The target is a DUF7673 family protein from Gammaproteobacteria.

Target sequence: MATQPNQQSNRKQAQALVRSLVDLAMGDTGAASAAAQVLLSCYDGSSFHLCIRDMCVLDKQHYQAALLLINLRVLDGIEPQELFDDYKLFPKIAERWKDHLHYQVRGNDHG

Starting nanobody, numbered sequentially along the chain: QVQLQESGGGLVQPGGSLRLSCAASGSTSNINRMGWYRQVPGKERELVATIGNLGVTIFADSARGRFTISRGNAKNTVYLQMNNLKPEDTAVYYCWSKSRSSPEEGTWGQGTQVTVSS

Computed backbone of the complex, before any changes:
């Protein structure tokens, strides 16, 4: 049940949706690299580039979370790491994926 | 260029309230996030609260529950309602804004002093 007793629900809701992408990115499924691509492109866009095709492998729930994250980054000016107190979280995701996502950007062009 | 003008600072007793205001002027159409940082002499400037165009707020732990942040209808003004003030809240409060056209760097106001003292 949705119980909402406090005034910070916007942040917690955004955090939960982005957390679902983080969990996917740190997991072992075929969509993990897609989740990482979205997250890291919002975190460090100079290093990680989102290809729209990457998002095709996300299920509906994670696709909707990815759209929210993109809106937050572009329209709200928030970077995803700001939603979490653990300052090591996004550097850890980046370290796991940096060599793969460089290849994944190119590989996604080839299908 | 964006210019930020703070107002509403002052002296207040512990337990009291203040409302800070900040108005942005200049090239404001691309502002997507505004808020407040504060600085105690000898310490680094620290986040207090920010709010974006979609209404997502970020609060430092020290401000959560006591402070409220909001934007005006035109989204060129940000307000910080500070309740139950403590001596530890004494600082210079700086308005801050972030623009889509300069996503890596924000703009700072000149600051307004808040002093919480009996």
């Amino acid at each position: 049940m949705a119980t909402q007793p406090n005034q910070q629900s916007n942040r917690k809701q955004a955090q939960a949706l982005v957390r679902s992408l983080v969990d996917l990115a740190m997991g072992d499924t075929g969509a993990a690299s897609a989740a990482a691509q979205v997250l890291l492109s919002c975190y460090d866009g100079s290093s990680f580039h989102l290809c729209i095709r990457d998002m095709c492998v996300l299920d509906k729930q994670h696709y909707q979370a990815a759209l929210l994250l993109i809106n937050l980054r572009v329209l709200d000016g928030i970077e995803p790491q700001e939603l979490f107190d653990d300052y090591k979280l996004f550097p850890k995701i980046a370290e796991r994926w940096k060599d793969h996502l460089h290849y994944q950007v190119r590989g996604n062009d080839h299908g | 260029q964006v210019q930020l003008q703070e107002s509403g600072g002052g002296l207040v007793q512990p337990g009291g309230s203040l409302r800070l205001s900040c108005a942005a002027s200049g090239s404001t159409s691309n502002i997507n996030r505004m808020g407040w940082y504060r600085q105690v002499p000898g310490k680094e400037r620290e986040l207090v609260a920010t709010i974006g165009n979609l209404g997502v707020t970020i609060f430092a732990d020290s401000a959560r529950g006591r402070f409220t942040i909001s934007r005006g209808n035109a989204k060129n003004t940000v307000y910080l309602q500070m309740n139950n003030l403590k001596p530890e809240d004494t600082a210079v409060y700086y308005c801050w804004s972030k623009s889509r056209s300069s996503p890596e760097e924000g703009t700072w106001g000149q600051g307004t002093q808040v002093t919480v003292s009996s």

All structures and binding outcomes here are computed predictions, not measurements.

## Variant 1

Q: What happens when the binder changes asparagine 53 to glycine, leucine 54 to phenylalanine, isoleucine 58 to glycine and proline 103 to glutamate?

A: Binding is predicted to diminish sharply, and no reliable pose emerges. In the starting design, CDR2 residues Asn53 and Leu54 make backbone hydrogen bonds to target Asp76, while Ile58 packs against target Arg11 and Ile78. The new glycines may loosen this loop.

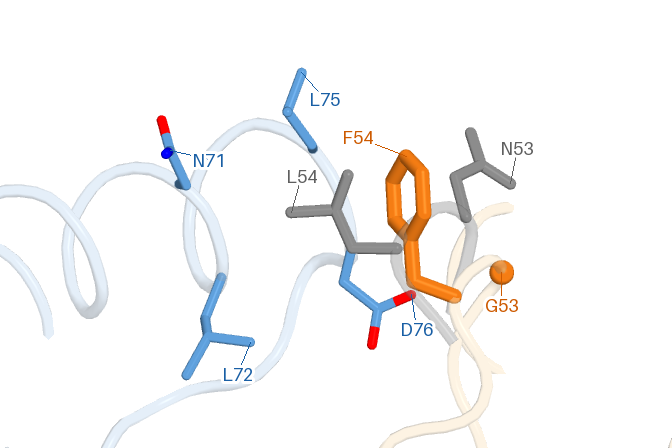
Leucine 54 to phenylalanine and asparagine 53 to glycine near target Asn71, Leu75 and Asp76, with old side chains gray, new ones orange and target residues blue. Here and below, any dashes link polar atoms that lie close in one sampled model; the discussion ignores those that don't recur across predictions.

## Variant 2

Q: How does the binder fare with asparagine 32 to tyrosine, glycine 55 to tyrosine, lysine 98 to glutamate and proline 103 to asparagine?

A: It badly underperforms in silico, with no dependable pose. Lys98 in CDR3 had formed a salt bridge with target Glu79, which glutamate would repel. Tyrosine may also crowd Gly55's backbone hydrogen bonds to target Asn10 and Asp76.

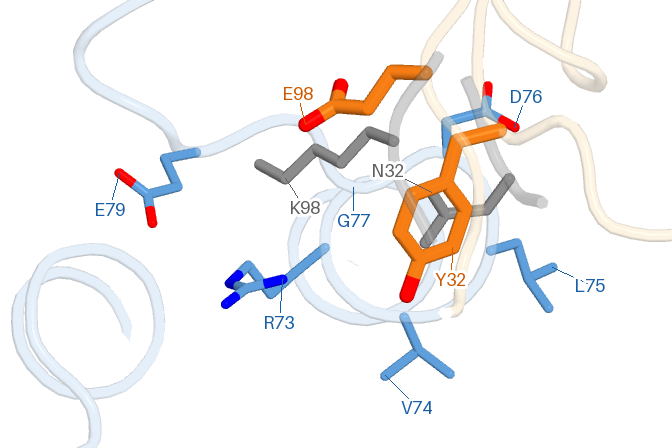
Asparagine 32 to tyrosine and lysine 98 to glutamate near target Val74, Gly77 and Glu79.

## Variant 3

Q: What follows from leucine 54 to phenylalanine, valine 56 to aspartate and threonine 57 to proline, all in CDR2?

A: These mutations are predicted to diminish binding greatly, leaving the pose uncertain. Val56 had rested against target Arg11, Leu72 and Asp76. Aspartate would put like charges together beside Asp76, and proline could distort the loop.

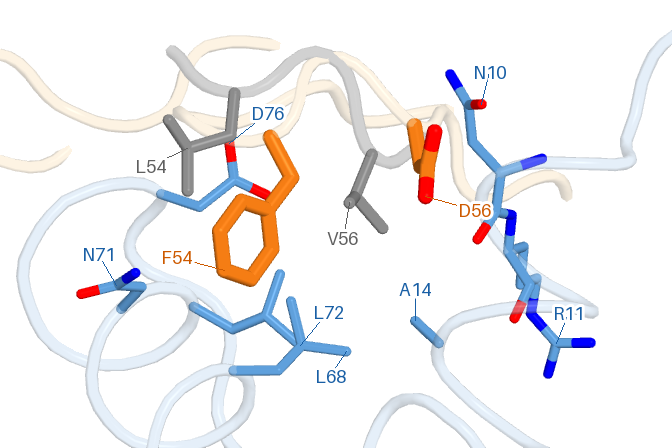
Leucine 54 to phenylalanine and valine 56 to aspartate, overlaid on the earlier pose near target Arg11, Leu72 and Asp76.

## Variant 4

Q: What comes of arginine 33 to tyrosine, leucine 54 to tyrosine, glycine 55 to tyrosine and arginine 100 to leucine?

A: The variant underperforms by a wide margin in silico and has no clear placement. Arg33 in CDR1 had held target Asp76 through a salt bridge and a hydrogen bond to its backbone. Uncharged tyrosine cannot replace that salt bridge.

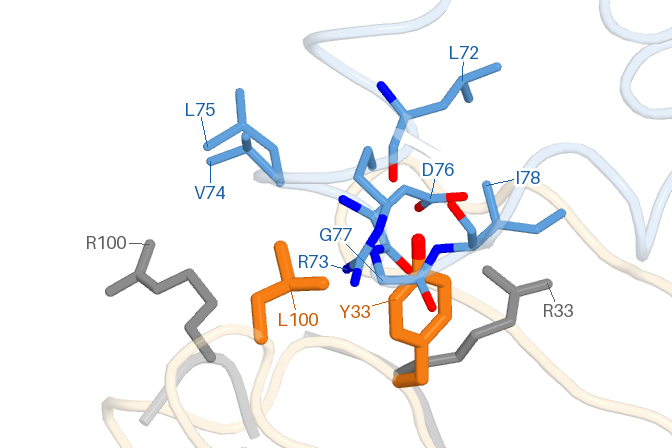
Arginine 33 to tyrosine and arginine 100 to leucine, overlaid on the earlier pose near target Val74, Asp76 and Ile78.

## Variant 5

Q: What is the effect of asparagine 32 to glutamate, arginine 33 to leucine, leucine 54 to asparagine and phenylalanine 59 to lysine?

A: Predicted binding diminishes steeply, without a trustworthy pose. Asn32 and Arg33 both lay against the target's Asp76 and Gly77. Trading their net positive charge for a negative one probably suits this acidic spot poorly.

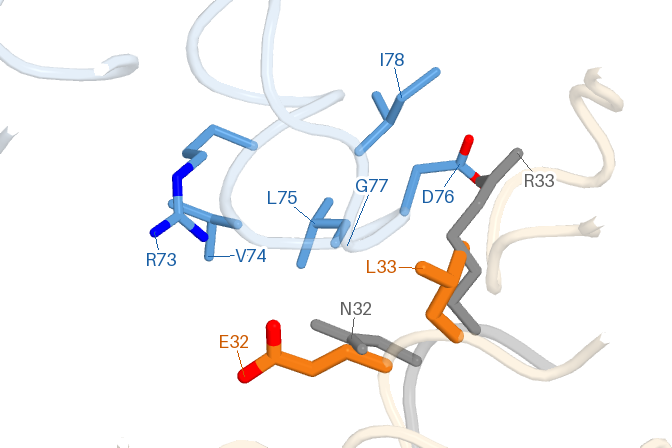
Asparagine 32 to glutamate and arginine 33 to leucine, overlaid on the earlier pose near target Val74, Asp76 and Gly77.

## Variant 6

Q: How do leucine 54 to glycine, glycine 55 to serine, threonine 57 to serine and proline 103 to glutamate compare with the running best?

A: The variant underperforms in silico and docks differently. Gly54 keeps none of leucine's packing against target Asn71, Leu75 and Asp76. Ser55 and Ser57 only graze target Gln4 and Gln7, while Glu103 meets target Ser46. Losing CDR2's grip may explain the shift.

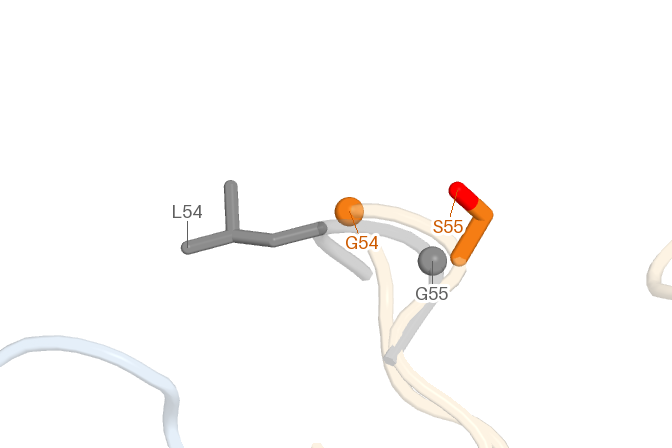
Leucine 54 to glycine and glycine 55 to serine, with the old binder overlaid on the new pose and no target residue near enough to draw.

## Variant 7

Q: What about asparagine 32 to serine, glycine 52 to valine, asparagine 53 to glycine and phenylalanine 59 to lysine?

A: Together they are predicted to diminish binding severely, and the pose is unresolved. Asn32 had hydrogen-bonded to the backbone of target Val74, which serine may not reach. Gly52 only brushed target Asp76, but a side chain there could disturb CDR2.

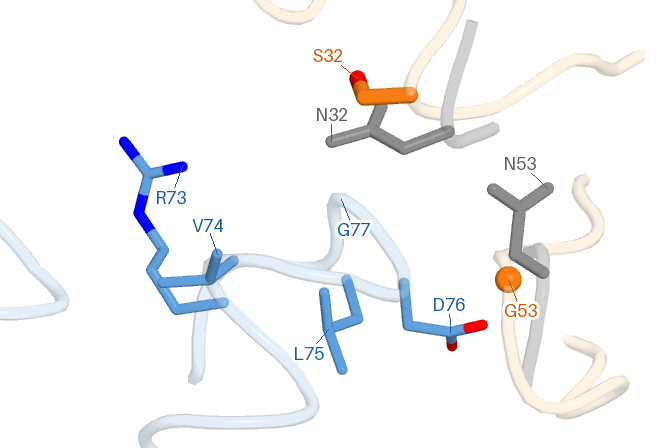
Asparagine 32 to serine and asparagine 53 to glycine, overlaid on the earlier pose near target Val74 and Asp76.

## Variant 8

Q: Where do asparagine 32 to leucine, arginine 33 to leucine, glycine 52 to threonine and leucine 54 to phenylalanine leave the design?

A: It heavily underperforms in silico, with no convincing pose. Leucine side chains cannot make the hydrogen bonds that Asn32 and Arg33 offered the target's backbone at Val74 and Asp76. That exposed backbone probably needs polar partners.

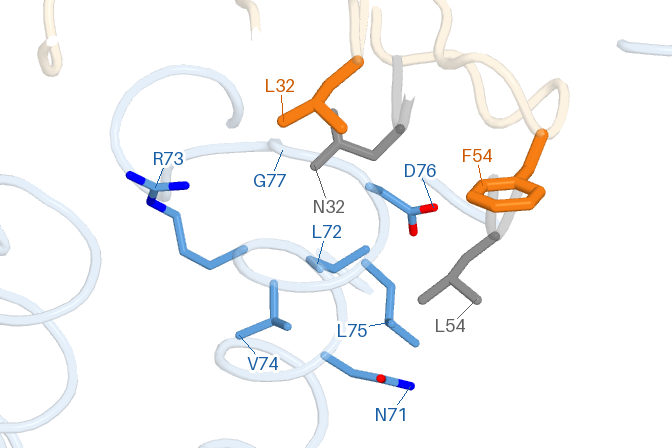
Asparagine 32 to leucine and leucine 54 to phenylalanine near target Asn71, Val74 and Asp76.

## Variant 9

Q: What results from arginine 33 to tyrosine, asparagine 53 to arginine, valine 56 to tyrosine and lysine 98 to threonine?

A: Binding is predicted to diminish markedly, and no firm pose appears. The residues that formed salt bridges to target Asp76 and Glu79 are both gone. Arg53 adds a positive charge, but perhaps not where it can substitute.

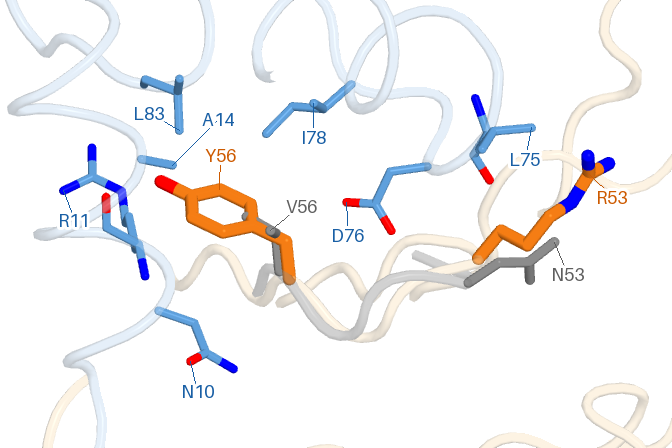
Valine 56 to tyrosine and asparagine 53 to arginine, overlaid on the earlier pose near target Arg11, Leu75 and Asp76.

## Variant 10

Q: How does the design respond to asparagine 32 to threonine, arginine 33 to tyrosine and valine 56 to arginine?

A: In silico it underperforms drastically, its placement uncertain. Again Arg33 is no longer there to pair with target Asp76. Arginine at 56 may also be too long for valine's niche and be repelled by target Arg11.

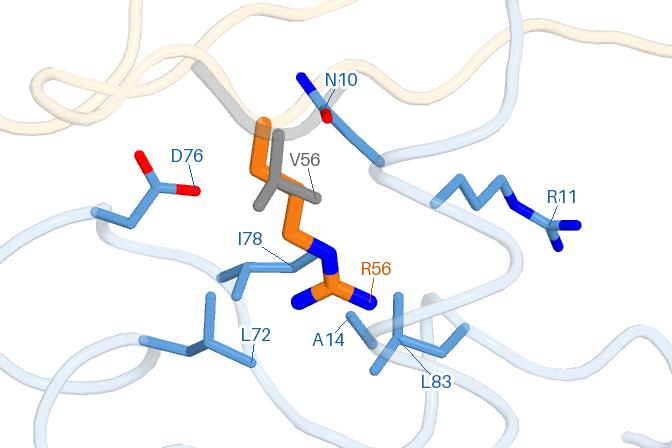
Valine 56 to arginine, overlaid on the earlier pose near target Arg11, Leu72 and Asp76.

## Variant 11

Q: What do asparagine 32 to tryptophan, asparagine 53 to tyrosine and leucine 54 to isoleucine do?

A: They are predicted to diminish binding greatly, with no credible pose. All three original residues contacted target Asp76. Two large rings may crowd that site, and isoleucine branches closer to the backbone than leucine does.

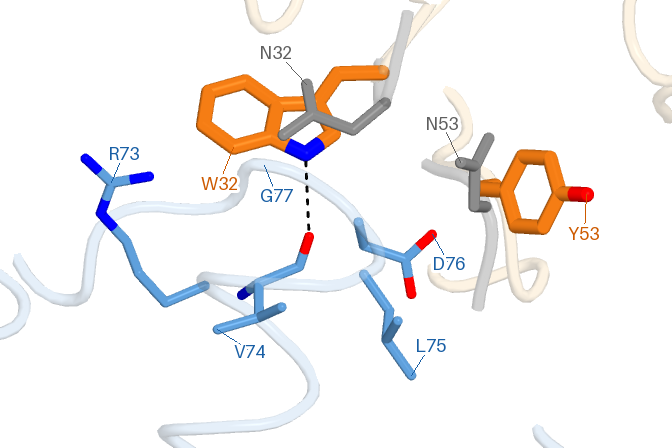
Asparagine 32 to tryptophan and asparagine 53 to tyrosine near target Val74, Asp76 and Gly77.

## Variant 12

Q: What is predicted for leucine 54 to tryptophan, phenylalanine 59 to tyrosine and lysine 98 to arginine?

A: This variant underperforms in silico and lacks a reliable pose. Phe59 had no lasting target contact, and arginine keeps the charge of Lys98. Suspicion falls on tryptophan, which may fit leucine's place beside target Asn71 and Leu75 poorly.

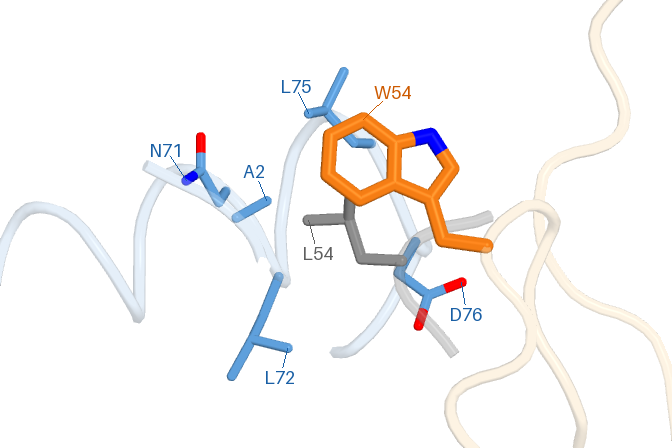
Leucine 54 to tryptophan near target Asn71, Leu75 and Asp76.

## Variant 13

Q: What happens with threonine 57 to alanine, lysine 98 to arginine and glutamate 104 to aspartate?

A: The mutations are predicted to boost binding, and all three carry forward into a new running best. Arg98 keeps the hydrogen bond to target Gly77's backbone and packs against Gly77 and Glu79. Its salt bridge is with target Glu82 instead of Glu79, perhaps reflecting arginine's longer reach.

Ala57 packs against target Gln7, whereas threonine only skimmed Arg11. Binder position 104, previously without steady contact, forms a salt bridge with target Arg73, though it lies near the like charge of Glu79. Binder Pro103 gains a backbone hydrogen bond to Arg73, and Val56 leaves target Leu72. No single mutation can claim the gain.

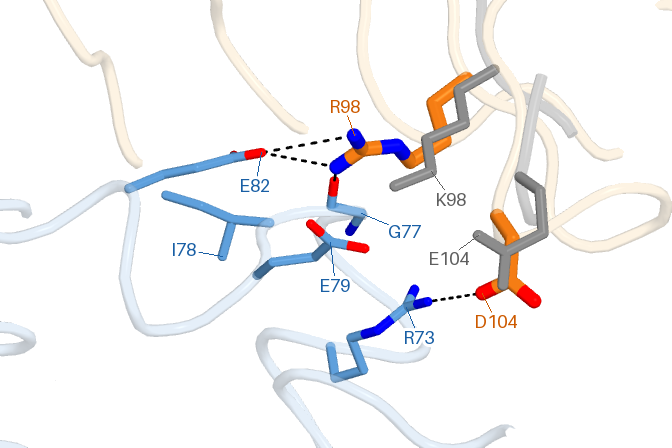
Lysine 98 to arginine and glutamate 104 to aspartate near target Arg73, Glu79 and Glu82.

## Variant 14

Q: How does the running best fare with asparagine 30 to aspartate, arginine 100 to methionine, serine 101 to glycine and glycine 106 to arginine?

A: The variant outperforms it in silico, and all four mutations are kept. Arg100 had packed against target Val74, whereas Met100 packs against Leu75, a hydrophobic surface that plausibly suits an uncharged side chain. Arg106 only brushes target Glu79, and positions 30 and 101 make no steady contact before or after.

Pro103 and Asp104 lose their bonds to target Arg73, whose like charge now lies near Arg98, although Asp104 no longer sits near target Glu79. These mixed changes do not fully explain the improvement.

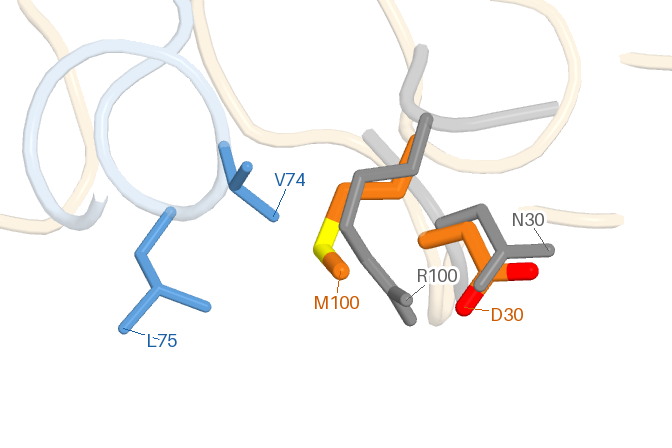
Arginine 100 to methionine and asparagine 30 to aspartate, shown with target Val74 and Leu75.

## Variant 15

Q: What follows from glycine 52 to glutamate, asparagine 53 to threonine and isoleucine 58 to asparagine?

A: Predicted binding diminishes sharply against the running best, with no settled pose. Ile58 had packed against target Ile78 and Leu83, a hydrophobic patch ill suited to asparagine. Glutamate would also bring negative charge near target Asp76.

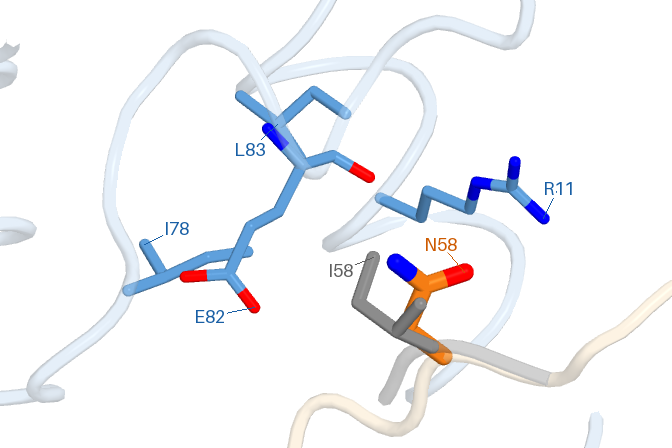
Isoleucine 58 to asparagine, overlaid on the earlier pose near target Ile78 and Leu83.

## Variant 16

Q: What comes of asparagine 32 to methionine, leucine 54 to valine, proline 103 to histidine and arginine 106 to glutamate?

A: The variant underperforms badly in silico, without a dependable pose. Valine may be too short for Leu54's contacts with target Asn71, Leu72, Leu75 and Asp76. Methionine cannot reproduce Asn32's hydrogen bond to target Val74.

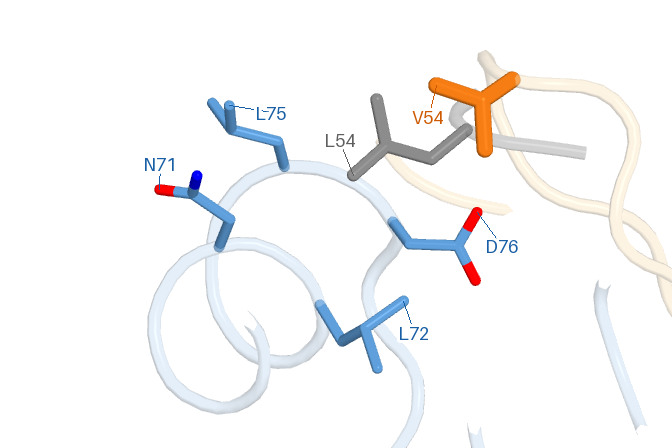
Leucine 54 to valine, overlaid on the earlier pose near target Asn71, Leu72, Leu75 and Asp76.

## The resulting design

The overall best is variant 14, which includes the mutations of variant 13. It far outperforms the starting design in silico, though its predicted interface is only moderately certain.

Final sequence: QVQLQESGGGLVQPGGSLRLSCAASGSTSDINRMGWYRQVPGKERELVATIGNLGVAIFADSARGRFTISRGNAKNTVYLQMNNLKPEDTAVYYCWSRSMGSPDERTWGQGTQVTVSS

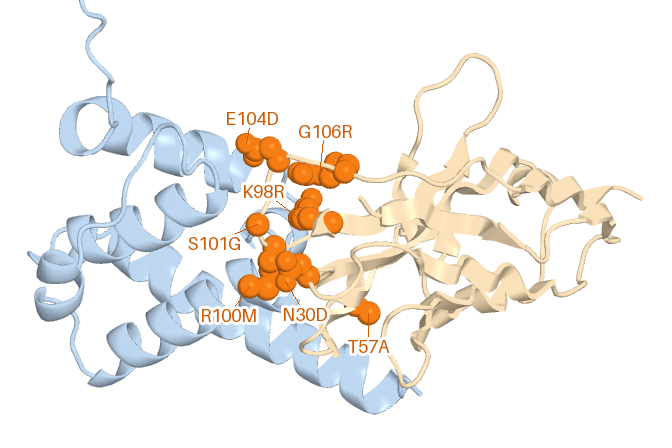
The final complex, with the target pale blue, the binder pale orange and side chains that differ from the start as orange spheres.

## What the predictions favor

The interface centers on the target's stretch from Val74 to Ile78, especially Asp76. The predictions favor polar Asn32 and positive Arg33 on the binder there, with backbone hydrogen bonds to Asp76 from Asn53, Leu54 and Gly55. They also favor glycine at 52 and 55, and aliphatic side chains at 54, 56 and 58.

Gains come with changes around this core. The best design has small Ala57 against target Gln7, positive Arg98 paired with target Glu82, and hydrophobic Met100 against target Leu75.

The predictions disfavor bulky rings or negative charge around target Asp76, and loss of positive charge at binder positions 33 and 98. Every variant replacing Asn32 or Leu54 underperforms. Because mutations always came in groups, each single-position preference remains an inference.